The binder covers a mostly helical surface of 50S ribosomal protein L29 from Desulforamulus, where a nonpolar and aromatic patch lies among charged side chains. All structures and effects are computed, by comparing how predicted interfaces rate, and none is measured.

Target: MIRFLAEVKGMNREELDRAIEDTKLEIYRLKYQLGETVAIKKEREIHKRLRELQILHYWQLEILKRLDKE

Starting design, a 93-residue minibinder: DIEELIKLFMELIFFLEELAEGSEELDELAEQVFEIFDEIWEEEHINEEEITERLESIFSRARRAVSSGELTSEQFQRIQQLLERIRDKILSQ

Predicted complex (target, then binder):
């Protein structure tokens, strides 16, 4: 996970914009998948992944904010 | 700097998630920690007293998990250290 944060920090604006859109799409896909899931174990795994992606998303937005101030 | 706070929350949430295999209680703790993180990010003004109380509740639940055998003493000590650092960081702002 810490490597994950460092990778975002090294992105240029174009890379970051793409990464943000990819993250938003994956969050959307998992939320859709959650609505179709009938297995409790699978549901918990999806929730776990959603938490991780939301943390990544907030970090991406923080880095975007820093780049926009430059 | 908000970067250290993000790292502390992330480290705690991922540690709890790693330990939560087969434990509904530990998964709920991870969700509670995440909810605090999410609120700090979304709210323009946070209630430090309320946040501290919620962190203390998480600490108490983790201590009970040691008694129930869901956590080892070493795992609890790491959770305690992360919670204390998070609290200190929040209160220093």
């Amino acid at each position: 996970m810490i490597r994950f944060l460092a990778e975002v920090k090294g992105m240029n604006r174009e890379e970051l914009d793409r990464a943000i859109e990819d993250t938003k799409l994956e969050i959307y896909r998992l939320k859709y998948q959650l609505g179709e899931t009938v297995a409790i174990k699978k549901e918990r795994e999806i929730h776990k992944r959603l938490r991780e992606l939301q943390i990544l998303h907030y970090w991406q937005l923080e880095i975007l904010k820093r780049l926009d101030k430059e | 700097d908000i970067e250290e706070l993000i790292k502390l929350f992330m480290e705690l949430i991922f540690f709890l998630e790693e330990l939560a295999e087969g434990s509904e209680e530990l998964d709920e703790l991870a969700e509670q920690v995440f909810e605090i993180f999410d609120e700090i990010w979304e709210e323009e003004h946070i209630n430090e007293e309320e946040i501290t109380e919620r962190l203390e509740s998480i600490f108490s639940r983790a201590r009970r998990a040691v008694s129930s055998g869901e956590l080892t003493s070493e795992q609890f000590q790491r959770i305690q250290q992360l919670l204390e650092r998070i609290r200190d960081k929040i209160l220093s702002q």

The binder's first two helices run along the target from Arg44 and Arg51, past Ile55, Tyr58 and Trp59, to Glu62 and Arg66. All edits are to the binder.

## Variant 1: I6M/G22D

Following I6M/G22D, the target is predicted to be bound better than by the starting design. In helix 1, flexible Met6 keeps isoleucine's contact with target Trp59 and also reaches Tyr58, plausibly filling the aromatic patch better. The loop's new Asp22 only grazes target Arg44. Both edits carry forward, their contributions unseparated.

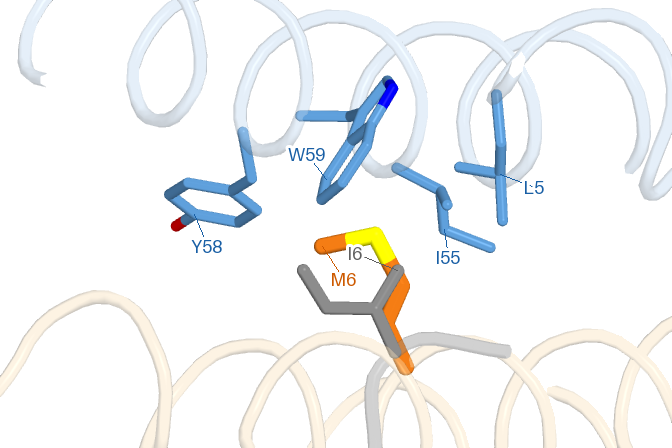
I6M near target Tyr58 and Trp59, with the old side chain gray, the new one orange and target residues blue. Throughout, dashed lines are the polar contacts of just the one model drawn; only those that persist from model to model count as bonds in the text.

## Variant 2: D27R/F37M

Binding-wise, the D27R/F37M variant is predicted to be severely impaired, and no reliable complex emerges. In helix 2, Asp27 formed a salt bridge with target Arg51 beside Arg44, where another arginine would probably be repelled. Binder Phe37 also gives up the ring that lay against target Ile55 and Tyr58.

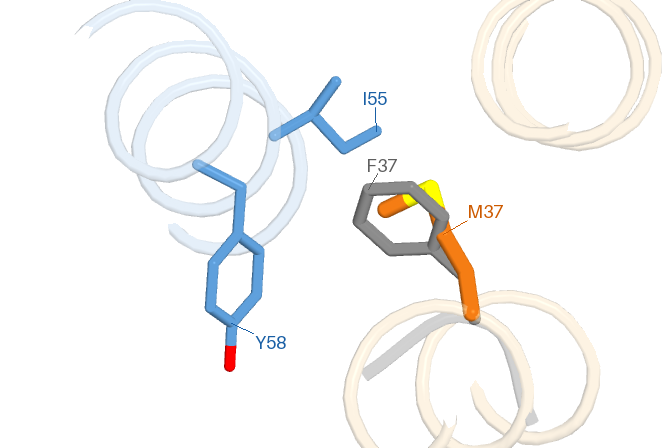
F37M overlaid on the earlier design's pose, with target Ile55 and Tyr58.

## Variant 3: F14M/E17T/F34E

Relative to the running best, F14M/E17T/F34E seems to strongly disfavor complex formation, leaving the modelled placement uncertain. Binder Phe14 and Phe34 both touched target Ile55, and binder Glu17 paired with target Arg51. Losing that pairing while putting a charge beside Ile55 may explain the result.

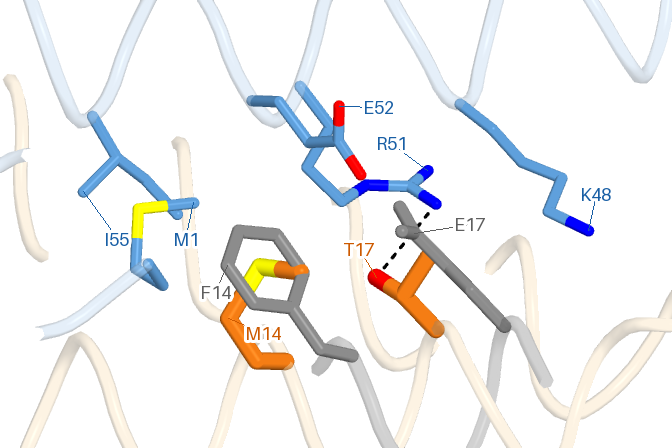
F14M and E17T with target Lys48, Arg51, Glu52 and Ile55.

## Variant 4: M6W/F37L

The M6W/F37L change is predicted to hurt binding. Binder Trp6 adds target Ile55 to methionine's aromatic partners, while binder Leu37 loses target Tyr58 and only brushes Ile55. The new bulk apparently fails to make up for the lost ring, or itself disturbs the fit.

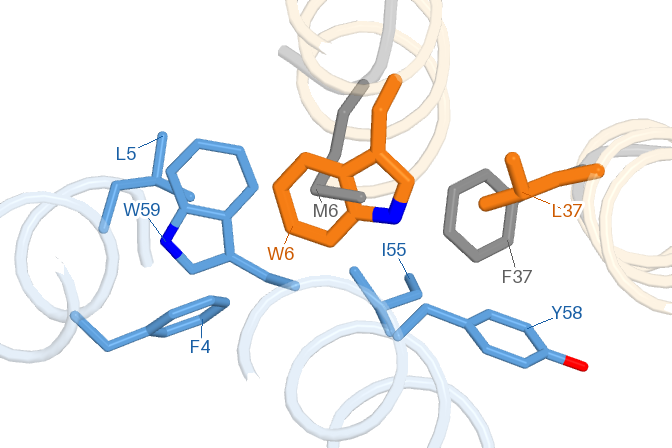
M6W and F37L with target Ile55, Tyr58 and Trp59.

## Variant 5: F14L/F34L

F14L/F34L on the binder: predicted binding falls far below the running best, with no dependable docking. The two phenylalanines met target Ile55 from different helices. Shrinking both at once may leave too little nonpolar cover there in this background.

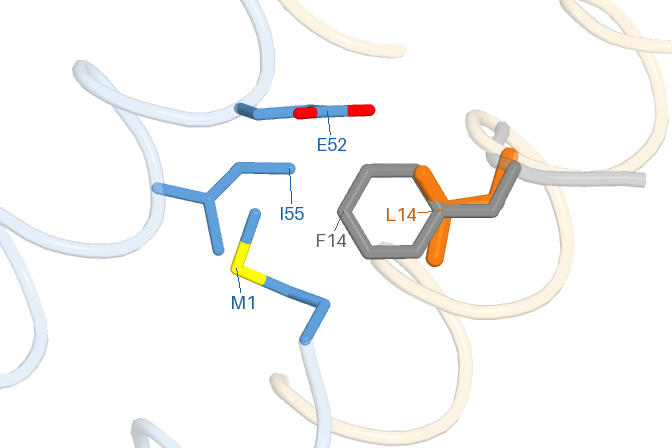
F14L with target Met1, Glu52 and Ile55.

## Variant 6: E3G/E42Q

Consider E3G/E42Q. Relative to the running best, predicted affinity is neither appreciably raised nor lowered. Binder Gly3 forfeits glutamate's salt bridge to target Lys9 and its contact with Trp59, suggesting that both are dispensable. Binder position 42 skims target Tyr58 before and after.

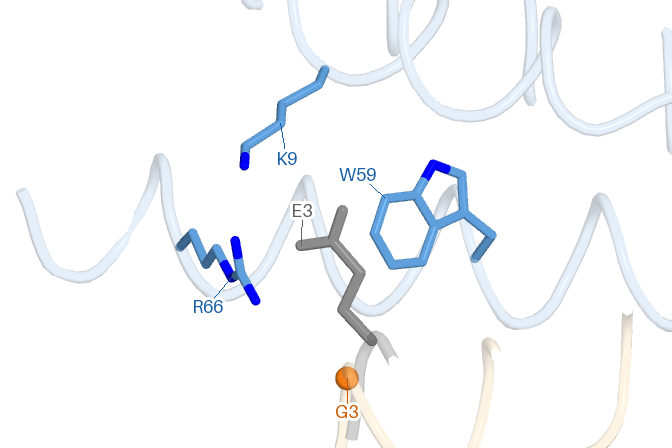
E3G with target Lys9, Trp59 and Arg66.

## Variant 7: E11A/F37H

Following E11A/F37H, the target is expected to be bound far worse than by the running best, in no well-defined arrangement. Binder Glu11 scarcely met target Ile2, so the likelier cause is polar histidine replacing binder Phe37 against target Ile55 and Tyr58.

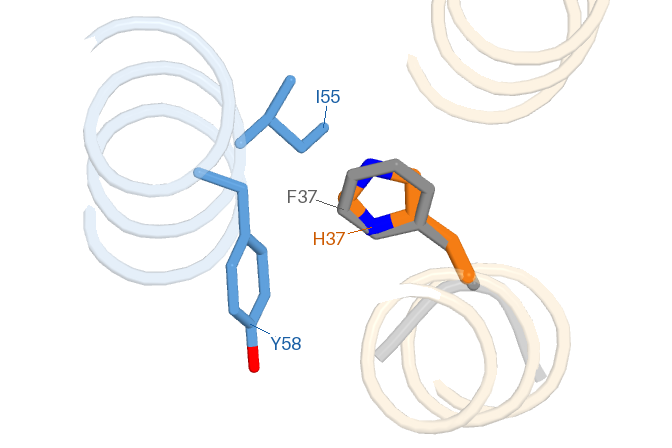
F37H overlaid on the earlier design's pose, with target Ile55 and Tyr58.

## Variant 8: K7E/M10Q/D27E

Binding-wise, the K7E/M10Q/D27E variant is predicted to be improved. Binder position 7 moves from target Leu5 to Trp59. Binder Gln10 gives up methionine's contacts with target Phe4 and Leu5, keeps Ile55 and hydrogen-bonds to Trp59, which may add specificity at the patch's edge. Binder Glu27 preserves aspartate's contacts with target Arg44 and Arg51. All three edits join the running best.

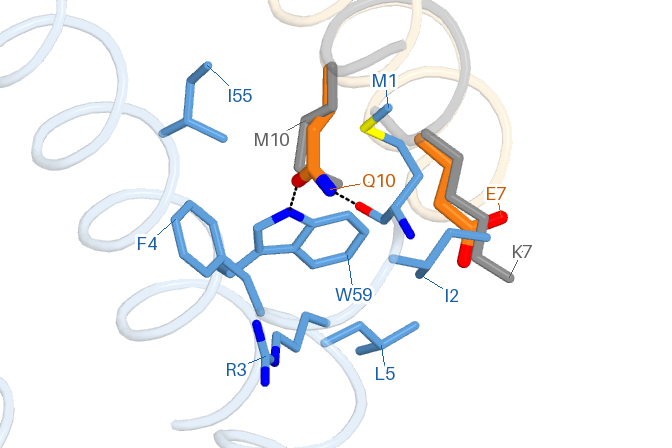
M10Q and K7E with target Phe4, Leu5, Ile55 and Trp59.

## Variant 9: E17D/F34L

Relative to the running best, E17D/F34L seems to favor complex formation in the prediction. The shorter binder Asp17 keeps target Lys48 and the Arg51 salt bridge but no longer crowds the like-charged Glu52, probably easing repulsion. Binder Leu34 loses target Ile55 while holding Arg51 and Gln54. Both edits carry forward, so leucine is tolerated here with binder Phe14 present.

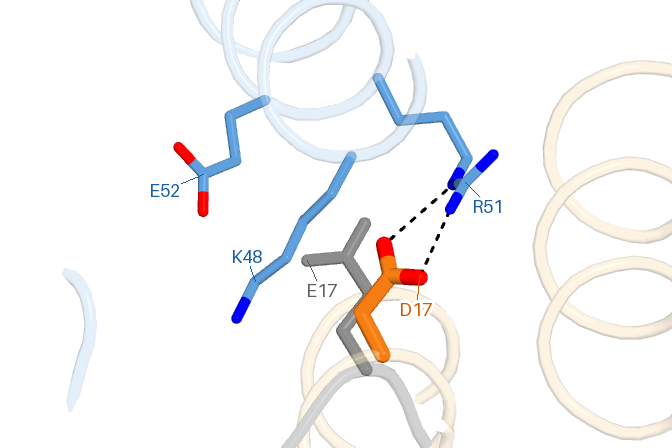
E17D with target Lys48, Arg51 and Glu52.

## Variant 10: I2L/E42N

The I2L/E42N change is predicted to be about neutral for binding. Binder Leu2 loosens isoleucine's contact with target Glu62, while binder Asn42 gains a hydrogen bond to target Tyr58. These peripheral changes may be minor or may cancel.

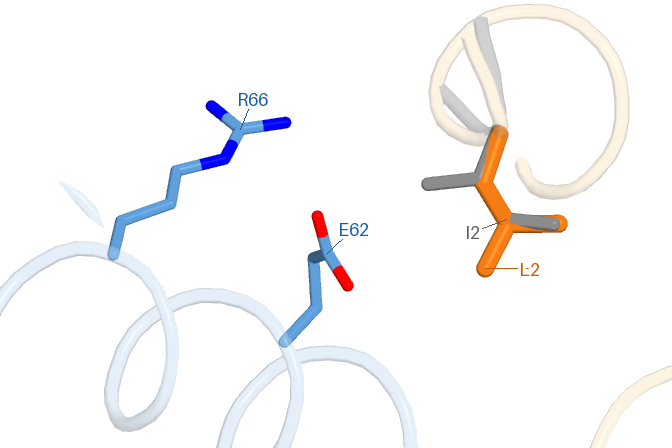
I2L with target Glu62 and Arg66.

## Variant 11: E7V/Q10V

E7V/Q10V on the binder: predicted binding drops sharply against the running best. Val7 leaves target Trp59 and just reaches Leu5. Val10 touches target Met1 and Ile55 but cannot reproduce glutamine's hydrogen bonds to Trp59 and the Ile2 backbone. Short, branched side chains, also poor helix formers, seem ill suited here.

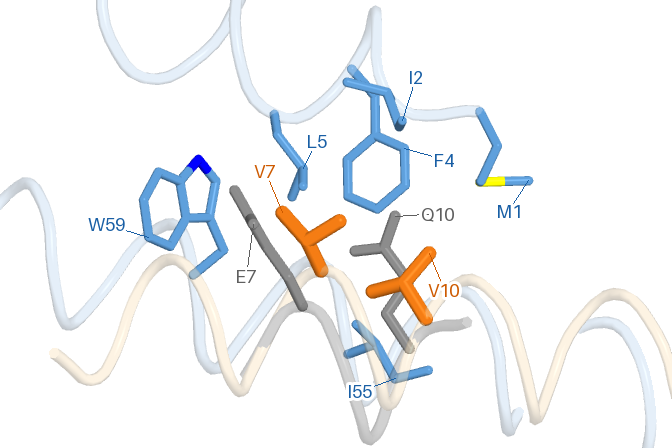
Q10V and E7V with target Ile2, Leu5, Ile55 and Trp59.

## Variant 12: D17E/E21D/L34A

Consider D17E/E21D/L34A. Relative to the running best, predicted affinity is greatly lowered. Binder Ala34 loses leucine's contacts with target Arg51 and Gln54, probably leaving a gap. Binder Glu17 still pairs with target Arg51 but leaves Lys48, and loop position 21 remains marginal to target Arg44.

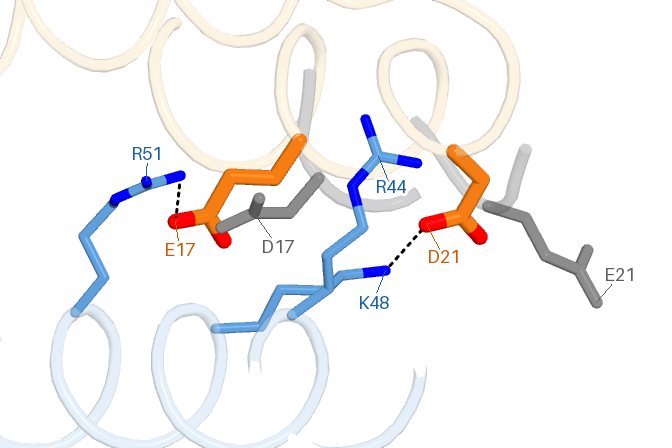
D17E and E21D with target Arg44, Lys48 and Arg51.

## Variant 13: E27D/F37L

Following E27D/F37L, the target is predicted to be bound about as well as by the running best. Binder Asp27 trades target Arg44 for a hydrogen bond to His47 and a salt bridge to Arg51. Binder Leu37 retains target Tyr58, unlike in variant 4, so an aromatic ring appears optional in this setting.

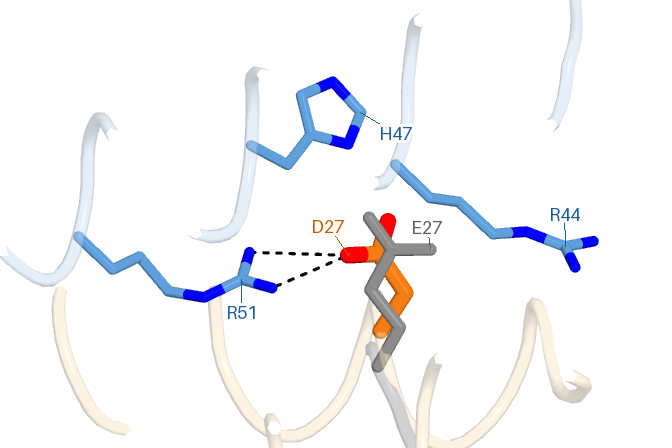
E27D with target Arg44, His47 and Arg51.

## Variant 14: E27W/E31H

Binding-wise, the E27W/E31H variant is predicted to be heavily impaired. Binder Trp27 rests against target Arg44 and His47, while binder His31 loses glutamate's salt bridge to target Arg51. Removing both acids plausibly leaves this basic region poorly compensated.

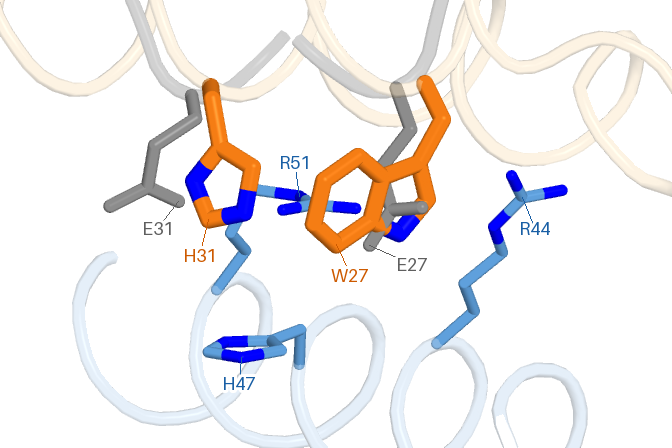
E27W and E31H with target Arg44, His47 and Arg51.

## Variant 15: I2N/E3I/E7Q

Relative to the running best, I2N/E3I/E7Q seems to leave modelled complex formation largely unaffected. Binder Asn2 drifts from target Glu62. Binder Ile3 loses salt bridges to target Lys9 and Arg66 but still touches Trp59 and Arg66. Binder Gln7 keeps target Trp59, suggesting that reach matters more than charge there.

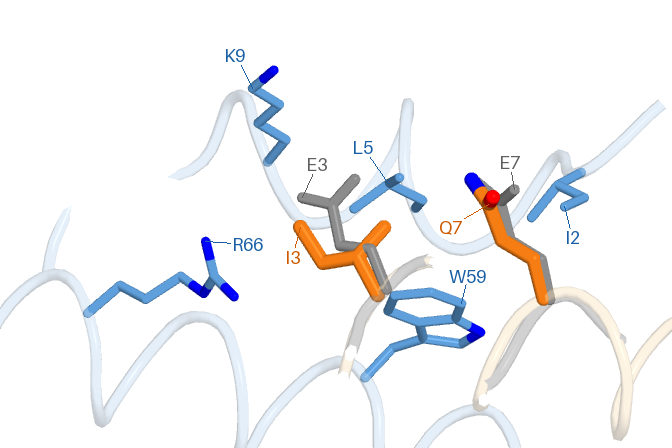
E3I and E7Q with target Lys9, Trp59 and Arg66.

## Variant 16: E27Y/A30Y/W41Y

The E27Y/A30Y/W41Y change is predicted to hurt binding badly, and no convincing complex forms. Binder Glu27 and Ala30 sat against target Arg44 and Arg51, respectively, where tyrosines may crowd the interface. Binder Trp41 spanned target Tyr58, Leu61 and Glu62, which a smaller ring may cover less well.

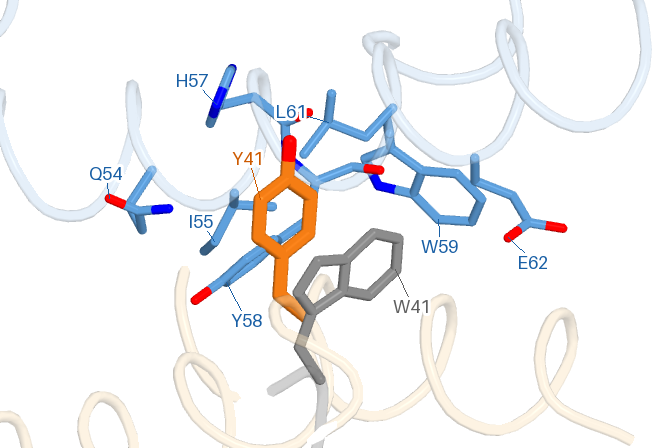
W41Y overlaid on the earlier design's pose, with target Tyr58, Leu61 and Glu62.

## Variant 17: E31D/W41G

E31D/W41G on the binder: predicted binding is far down from the running best. Asp31 preserves the salt bridge to target Arg51, whereas Gly41 loses all of tryptophan's contacts and may weaken helix 2. The missing indole is the likelier cause.

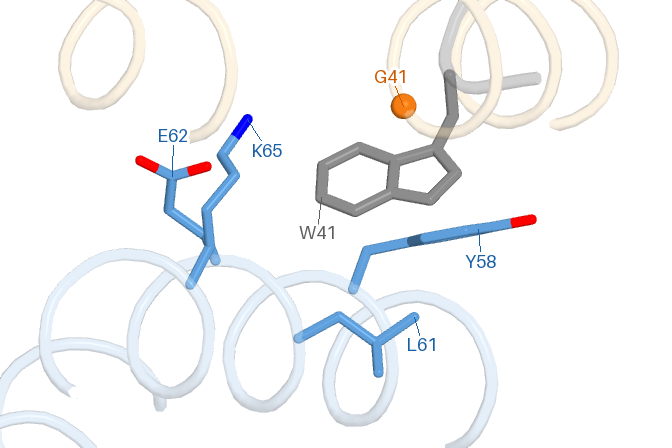
W41G with target Tyr58, Leu61 and Glu62.

## Variant 18: F14L/E31V

Consider F14L/E31V. Relative to the running best, predicted affinity is essentially unchanged. Binder Leu14 releases target Phe4 and Glu52 but keeps Ile2 and Ile55, and binder Val31 drops the apparently dispensable bridge to target Arg51. Leucines at binder positions 14 and 34 now coexist, and the contacts do not explain the contrast with variant 5.

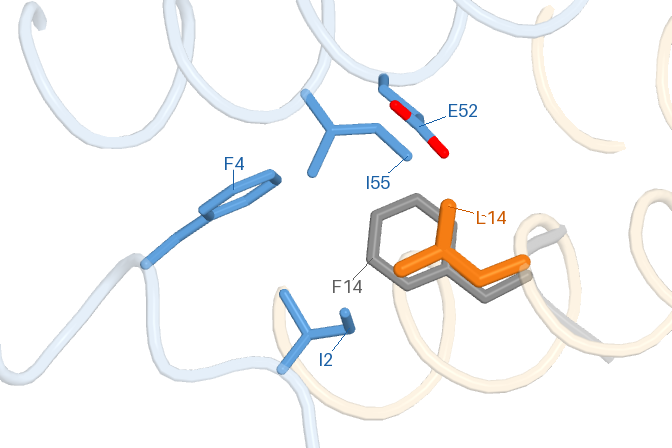
F14L with target Ile2, Phe4, Glu52 and Ile55.

## The final design

The overall best is variant 9, carrying I6M/K7E/M10Q/E17D/G22D/D27E/F34L. Its interface is modelled with confidence, and its predicted binding far exceeds that of the start.

Final sequence: DIEELMELFQELIFFLDELAEDSEELEELAEQVLEIFDEIWEEEHINEEEITERLESIFSRARRAVSSGELTSEQFQRIQQLLERIRDKILSQ

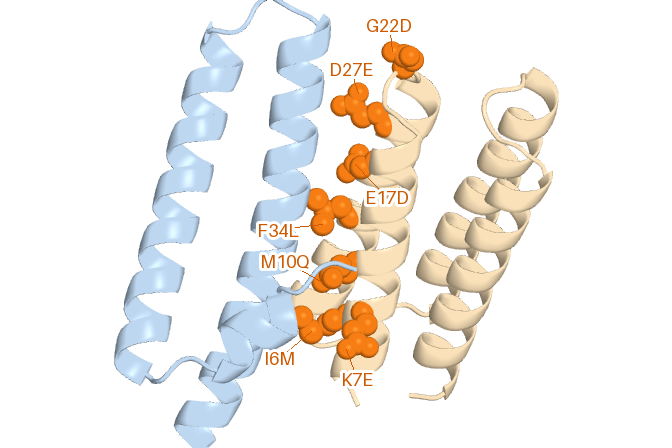
The final complex, with the target pale blue, the binder pale orange and side chains differing from the start as orange spheres.

Because edits came in groups, preferences at individual positions are inferences. The predictions favor nonpolar cover from target Ile55 to Leu61, using binder Met6, Trp41, and phenylalanine or, depending on background, leucine at 14 and 37. Beside target Trp59, they favor long polar side chains, with glutamate or glutamine at binder position 7 and glutamine at 10. Along target Arg44, Lys48 and Arg51, they favor a short acid at binder position 17, either acid at 27 and leucine at 34. Binder positions 2, 3 and 42 look permissive, and 31 can lose its charge while 17 and 27 keep theirs.

The predictions disfavor designs with arginine or bulky aromatics at binder position 27, valines at 7 and 10 together, alanine or glutamate at 34, histidine or methionine at 37, or a replacement for Trp41.